# Substitutions in a minibinder against a bS18 N-acetyltransferase

The target is [ribosomal protein bS18]-alanine N-acetyltransferase from Myxococcota.

Target sequence: MILPMSEADVAAVLAIDPDVREGQLREELTRAWARLRVDRAGGDVLGYVLFWHVTDEIHLLNVAVDPRARRQGRGRALVEEVVGYARANAAAKVLLEVRRSNEPALALYRSLGFEEINVRRRYYDDGEDAIEMMLALIR

Starting binder sequence: MKKIKYKLVVVDDDDDSGIAKELIPVDEETTEEEIEDIADEILSKGDYTVYVGEALGTMKLRKEYR

The predicted pose of the binder on its target:
């Protein structure tokens, strides 16, 4: 079940996503434009999503699934939650950036109708390119 | 195209919708003085708060302008 993140979920989210620091995650919990949601099943947090709502745009910042729970459609469900939020709030688009090497995520986003709109060369600290993708929403 | 180093998030102090009013990407060549000028222009138009954070992943708040 995908639910709003609470303070009780912080430790589990940090365990799922090692690229996120506790201070950063806690700041996002306090931001009125930030949306943090968790996929919780049987008392366990199995994934999460962070997105921002800015005017008519939704910015998908982070999505991660517990490695032990992958290949069960949870990543798709989390992104669909963001797209569902965007549609329910009449947003014009959903935007994200993803590593060029992240083939599973690229395939998922394309299957949901996201299209590549830009390449940001050598964007990440290790020199990897970022693919910028957009889902245009039709009312 | 230049690397986006920061994102400025503009919040209307009188709006409790939970929706930010504007997002302004700022590239790596933009100076701190230029960022302050952008924030000052926004603040001259009304009761806003401008948040400054890093561009990718979870944003780190660097400064808050009121």

Nothing here has been measured: all structures and effects on binding are computed predictions.

## Step 1. G18P

In the G18P variant, predicted recognition of the target is poorer than in the reference (the best design so far, here the starting binder). Binder G18, in a loop, forms a backbone hydrogen bond to target R35. The variant has no reliable pose, but proline plausibly restricts the backbone geometry that this contact needs. G18 is retained.

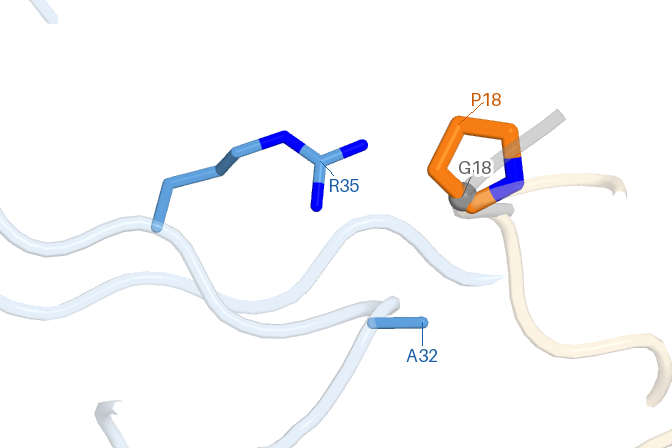
G18P beside target A32 and R35, with the old residue in gray, the new one in orange and target residues in blue. These views use one predicted model apiece and draw its polar contacts as dashes; some don't hold up in repeat predictions, and the text doesn't count them.

## Step 2. L23F

L23F renders the modelled binder less sticky toward the target. On strand 2, either side chain rests against target W52, V54 and H59. However, binder L56 loses target Y124, and binder T58 loses target Q24 and E28, suggesting that the larger ring fits at a cost elsewhere. L23 stays.

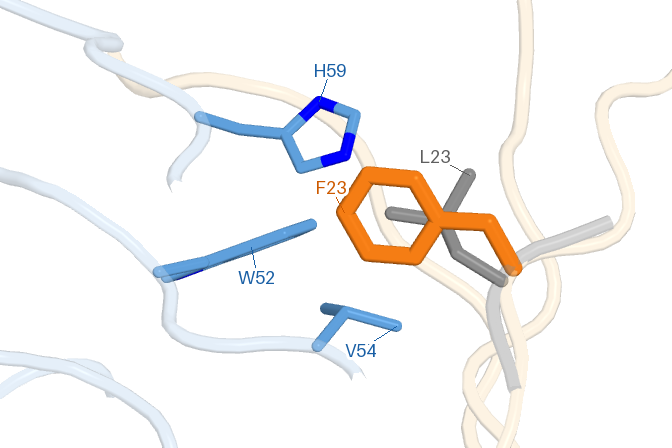
L23F with target W52, V54 and H59.

## Step 3. A20Y

A20Y is annotated as strongly affinity-reducing in the prediction. Binder A20, on strand 2, lies against target W33 and V54 and forms backbone-to-backbone hydrogen bonds with H53 and T55. The variant cannot be placed confidently; such closely paired backbones probably leave no room for tyrosine. The substitution is discarded.

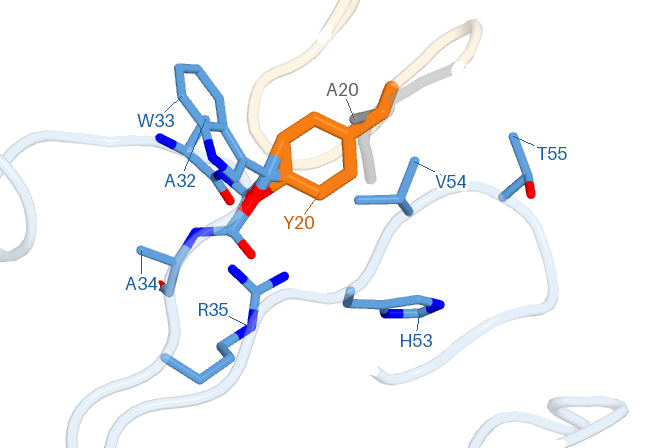
A20Y among target W33, H53, V54, T55 and their neighbours.

## Step 4. A20F+G57W

Relative to the reference, A20F+G57W is expected to be highly detrimental to binding. It replaces both the closely packed alanine and a loop glycine that grazes target L61 and N62, and no dependable pose results. Crowding at position 20 would agree with step 3, although the tryptophan may also contribute. Neither is kept.

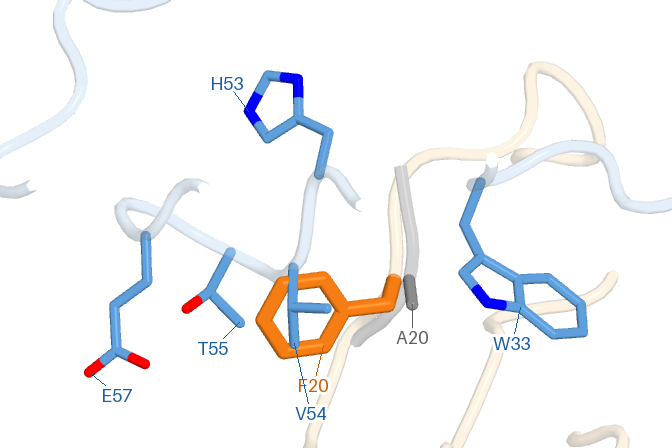
A20F near target W33, H53, V54 and T55, with the variant laid onto the earlier design's pose.

## Step 5. L56R

Introduced into the binder, L56R improves predicted affinity. In this loop, arginine preserves leucine's packing against target Y123 and Y124 and adds a salt bridge to D125. Its aliphatic stem appears to stand in for leucine while its charged tip reaches the carboxylate. This variant becomes the reference.

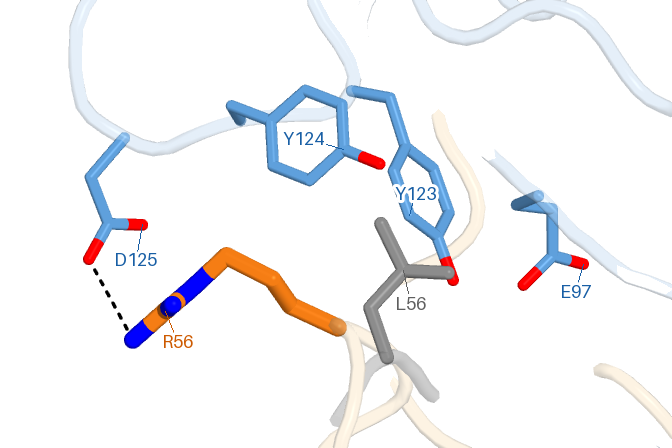
L56R with target E97, Y123, Y124 and D125.

## Step 6. V9I+G57D

In the V9I+G57D variant, modelled recognition is poorer. On strand 1, I9 keeps valine's contacts with target W33 and W52, whereas D57 gives up glycine's slight contact with target L61 and finds no stable partner. The pose shifts, separating binder T58, M59 and K60 from target L50, W52 and Q24, respectively. Either substitution could be responsible, and both are dropped.

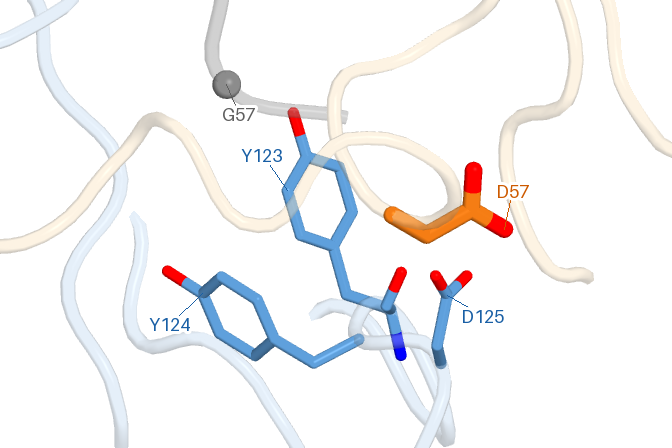
G57D near target Y123, Y124 and D125, with the old binder laid onto the new pose.

## Step 7. E22R+K60R

E22R+K60R leaves the modelled binder about as sticky as before. Position 22 on strand 2 stays peripheral, brushing target V54 and T55 as glutamate and only V54 as arginine. On strand 4, R60 meets target Q24 as lysine does. Neither arginine finds a new partner, and the reference stands.

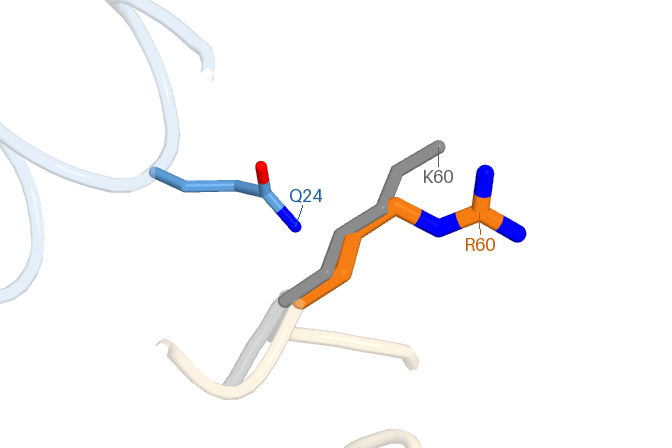
K60R beside target Q24.

## Step 8. G53F

The computed annotation for G53F is affinity-enhancing. Glycine on strand 3 makes no lasting target contact, whereas phenylalanine reaches target R31, W33 and W52. Covering this largely aromatic patch probably outweighs the accompanying losses: the backbone hydrogen bond from binder A55 to target Y123, and packing against target Y124 and L50. Binder I4 also gains contact with target R120. G53F joins L56R in the reference.

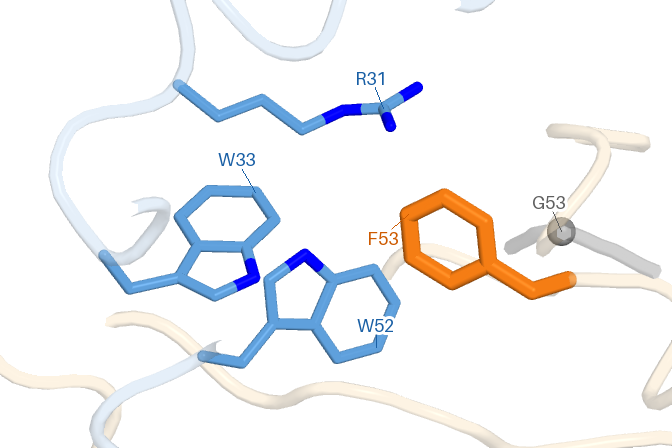
G53F with target R31, W33 and W52.

## Step 9. L23V

Compared with the reference, L23V is predicted to be detrimental to binding. Leucine spans target W52, V54 and H59, but the shorter valine reaches only V54. Together with step 2, this suggests a site matched to leucine's size and shape. L23 is retained.

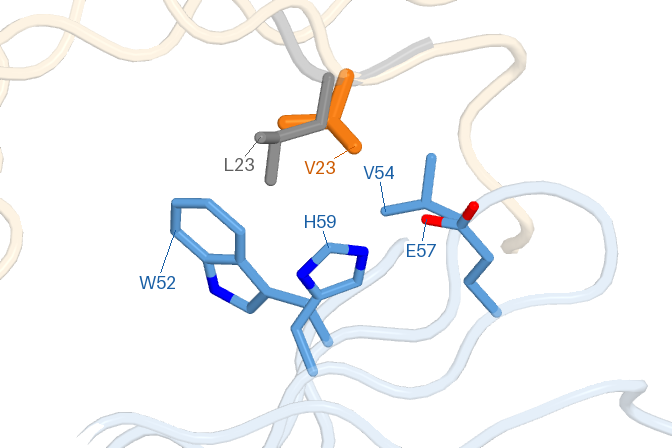
L23V with target W52, V54, E57 and H59.

## Step 10. V9L+E28R

With V9L+E28R introduced, computed affinity is essentially conserved. Leucine maintains valine's packing against target W33 and W52. At binder loop position 28, the salt bridge to target R122 gives way to a glancing contact. That bridge may contribute little, unless V9L offsets its loss. Neither substitution is adopted.

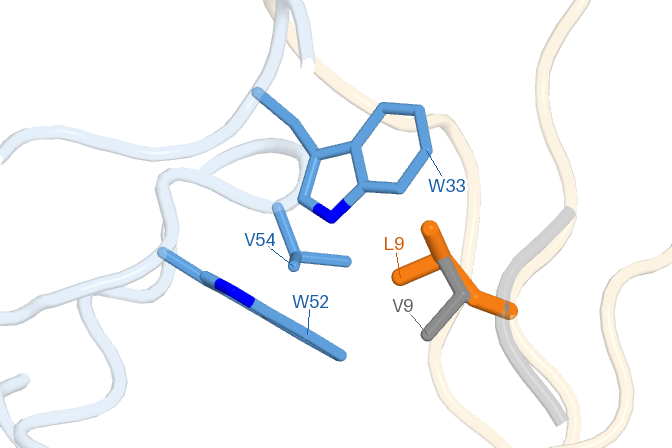
V9L with target W33, W52 and V54.

## Step 11. F53N+R56F

In the F53N+R56F variant, recognition is predicted to be poorer. N53 hydrogen-bonds to target R31 and still meets W52, but loses W33. F56 lies against target Y123 and D125 without arginine's salt bridge. Elsewhere, hydrogen bonds form to target Y123 and E27, while that to R122 disappears. Both the lost ring at 53 and the lost charge at 56 may matter. The reference is unchanged.

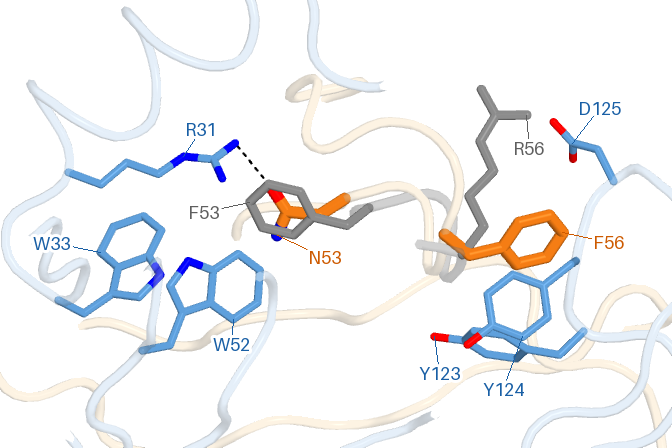
F53N+R56F with target R31, W33, W52, Y123, Y124 and D125.

## Step 12. K3R+K60L

K3R+K60L renders the binder stickier in the prediction. In the N-terminal loop, R3 keeps packing against target R122 and extends to R121, but loses lysine's hydrogen bond to the R122 backbone and brings like charges close. L60 contacts target Q24, as lysine does. These contacts do not clearly explain the gain or assign it to either substitution. Both enter the reference.

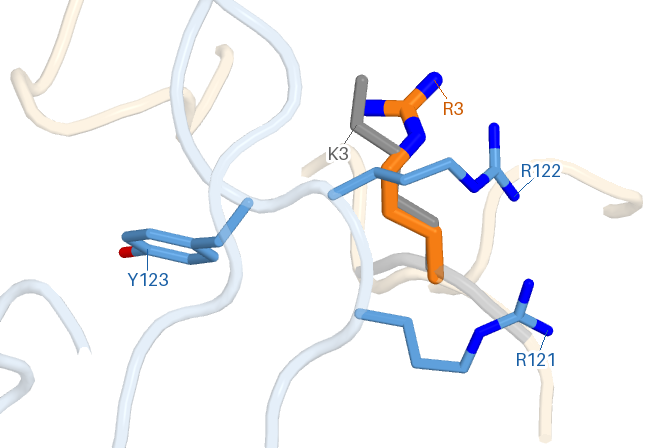
K3R beside target R121, R122 and Y123.

## Step 13. M59R

The predicted annotation for M59R is affinity-neutral. Methionine on strand 4 rests against target W52 and L61, while arginine only skims Q24. Among other rearrangements, binder K7 trades its salt bridge with target E97 for contact with W52, and binder A55 and R56 form new interactions with target Y123. Gains may balance losses. M59 stays.

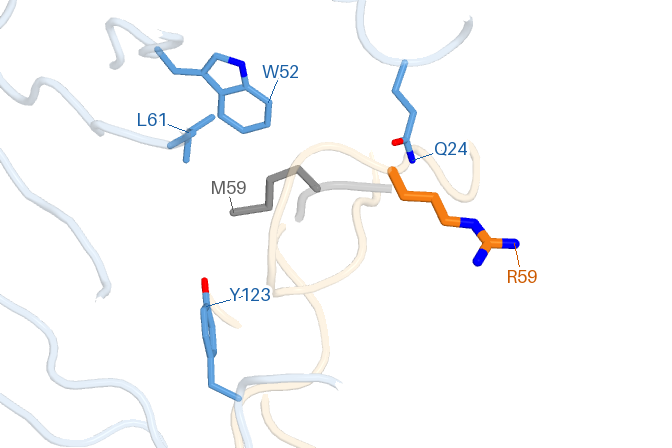
M59R with target Q24, W52, L61 and Y123.

## Step 14. A55M+R56Y

Relative to the reference, A55M+R56Y is expected to impair binding. On strand 3, methionine meets target Y123, which alanine already reaches. Y56 remains against target D125 but cannot form a salt bridge. The missing charge is a plausible cause, as in step 11, although neither step isolates it. The pair is discarded.

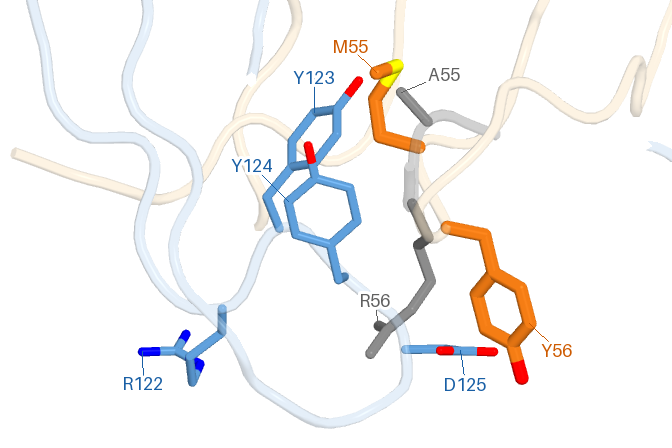
A55M+R56Y with target R122, Y123, Y124 and D125.

## Step 15. F53Q

Introduced alone, F53Q compromises predicted affinity. Glutamine retains target W52 but loses R31 and W33. Other contacts rearrange, including new backbone hydrogen bonds to target Q24 and E27, without making up the difference. A flexible amide seems a poor replacement for a broad ring beside the tryptophans. F53 is kept.

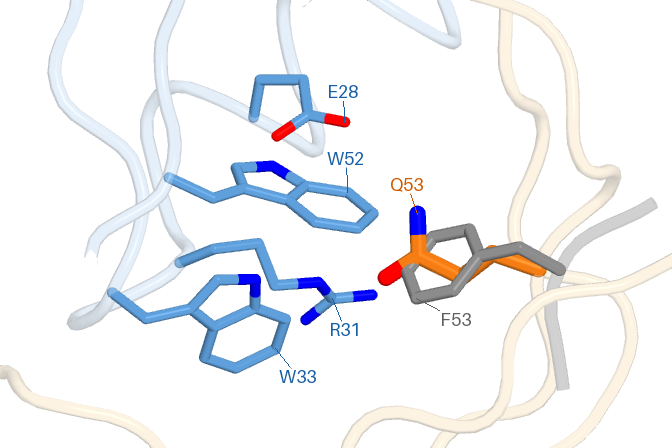
F53Q with target E28, R31, W33 and W52.

## Step 16. V11I

In the V11I variant, modelled recognition is about the same. Both branched side chains on strand 1 contact target W33, and binder R3 gains a hydrogen bond to the backbone of target R122. The extra carbon appears tolerated but unnecessary, and V11 stays.

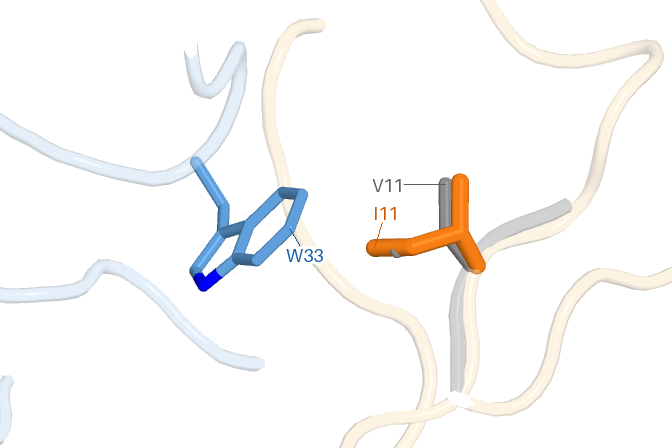
V11I beside target W33.

## Step 17. T58S+M59R

T58S+M59R is computed to make the binder neither appreciably more nor less sticky. Loop residue T58 only grazes target D19 and Q24; serine hydrogen-bonds to target E28, bonds through its backbone to R31 and contacts W52. R59 exchanges target W52 and L61 for Q24, and binder K7 again loses its salt bridge. Since M59R alone is neutral, serine's added contacts seem to bring little. Neither is carried forward.

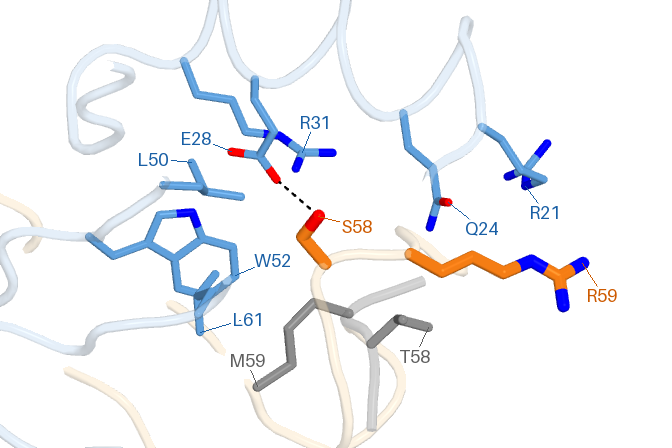
T58S+M59R near target Q24, E28, R31, W52 and L61, with the old binder laid onto the new pose.

## Step 18. I19L

I19L is annotated as affinity-reducing in the model. Isoleucine, in the loop before strand 2, contacts target H53, V54 and T55, whereas leucine reaches only H53. Because the two are isomers, branching rather than size probably determines the fit. I19 is retained.

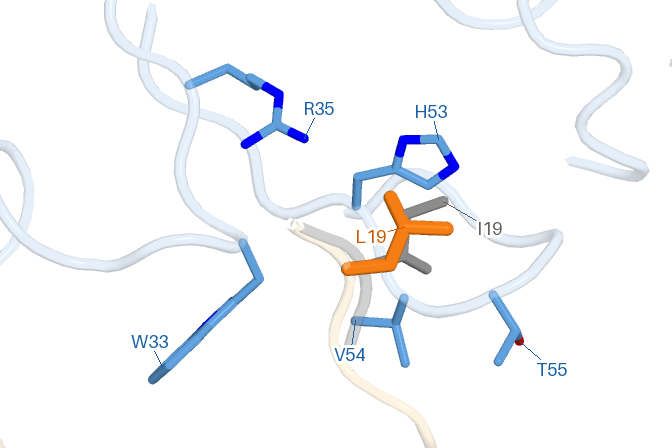
I19L with target W33, R35, H53, V54 and T55.

## Step 19. E28D

Relative to the reference, E28D is predicted to be neutral for binding. The shorter aspartate loses the salt bridge to target R122 and scarcely reaches that residue. As in step 10, the bridge appears dispensable. The reference stands.

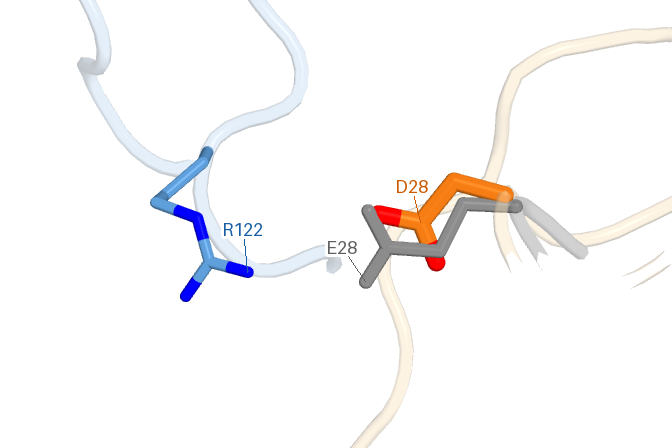
E28D beside target R122.

## Final design

The best design overall carries K3R+G53F+L56R+K60L. It is predicted to bind far better than the starting binder, and its interface is modelled with confidence.

Final binder sequence: MKRIKYKLVVVDDDDDSGIAKELIPVDEETTEEEIEDIADEILSKGDYTVYVFEARGTMLLRKEYR

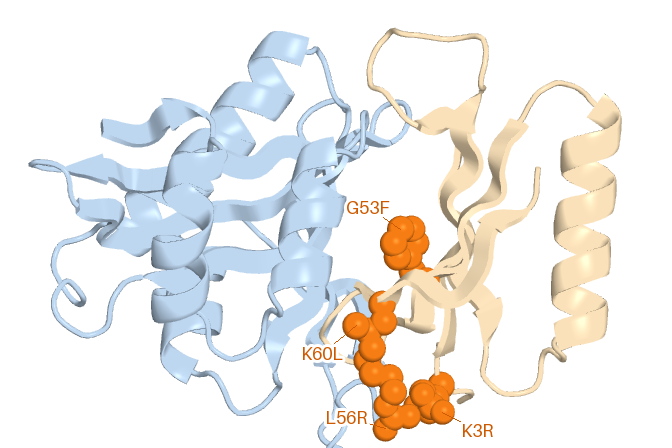
The final complex, with the target in pale blue, the binder in pale orange and the substituted side chains as orange spheres.

## What the target wants from a binder

The predictions favor hydrophobic coverage of target W33 and W52, supplied by binder V9, V11, Y51 and F53. Phenylalanine at 53 outperforms glycine and glutamine, while position 11 accepts valine or isoleucine. Along target H53 to T55, shape appears critical: the preferred binder residues are isoleucine at 19, a small alanine at 20 where the backbones pair, and leucine at 23, with glycine at 18 next to target R35.

Among charged contacts, the predictions favor arginine at binder position 56, paired with target D125. The salt bridge from binder E28 and the packing of binder M59 seem less important. Binder R3 and L60 are favored together, with their separate contributions unresolved.

The predictions disfavor proline at binder position 18, leucine at 19, aromatic bulk at 20, valine or phenylalanine at 23, a polar amide at 53 and, on the evidence of paired substitutions, an aromatic residue in place of R56.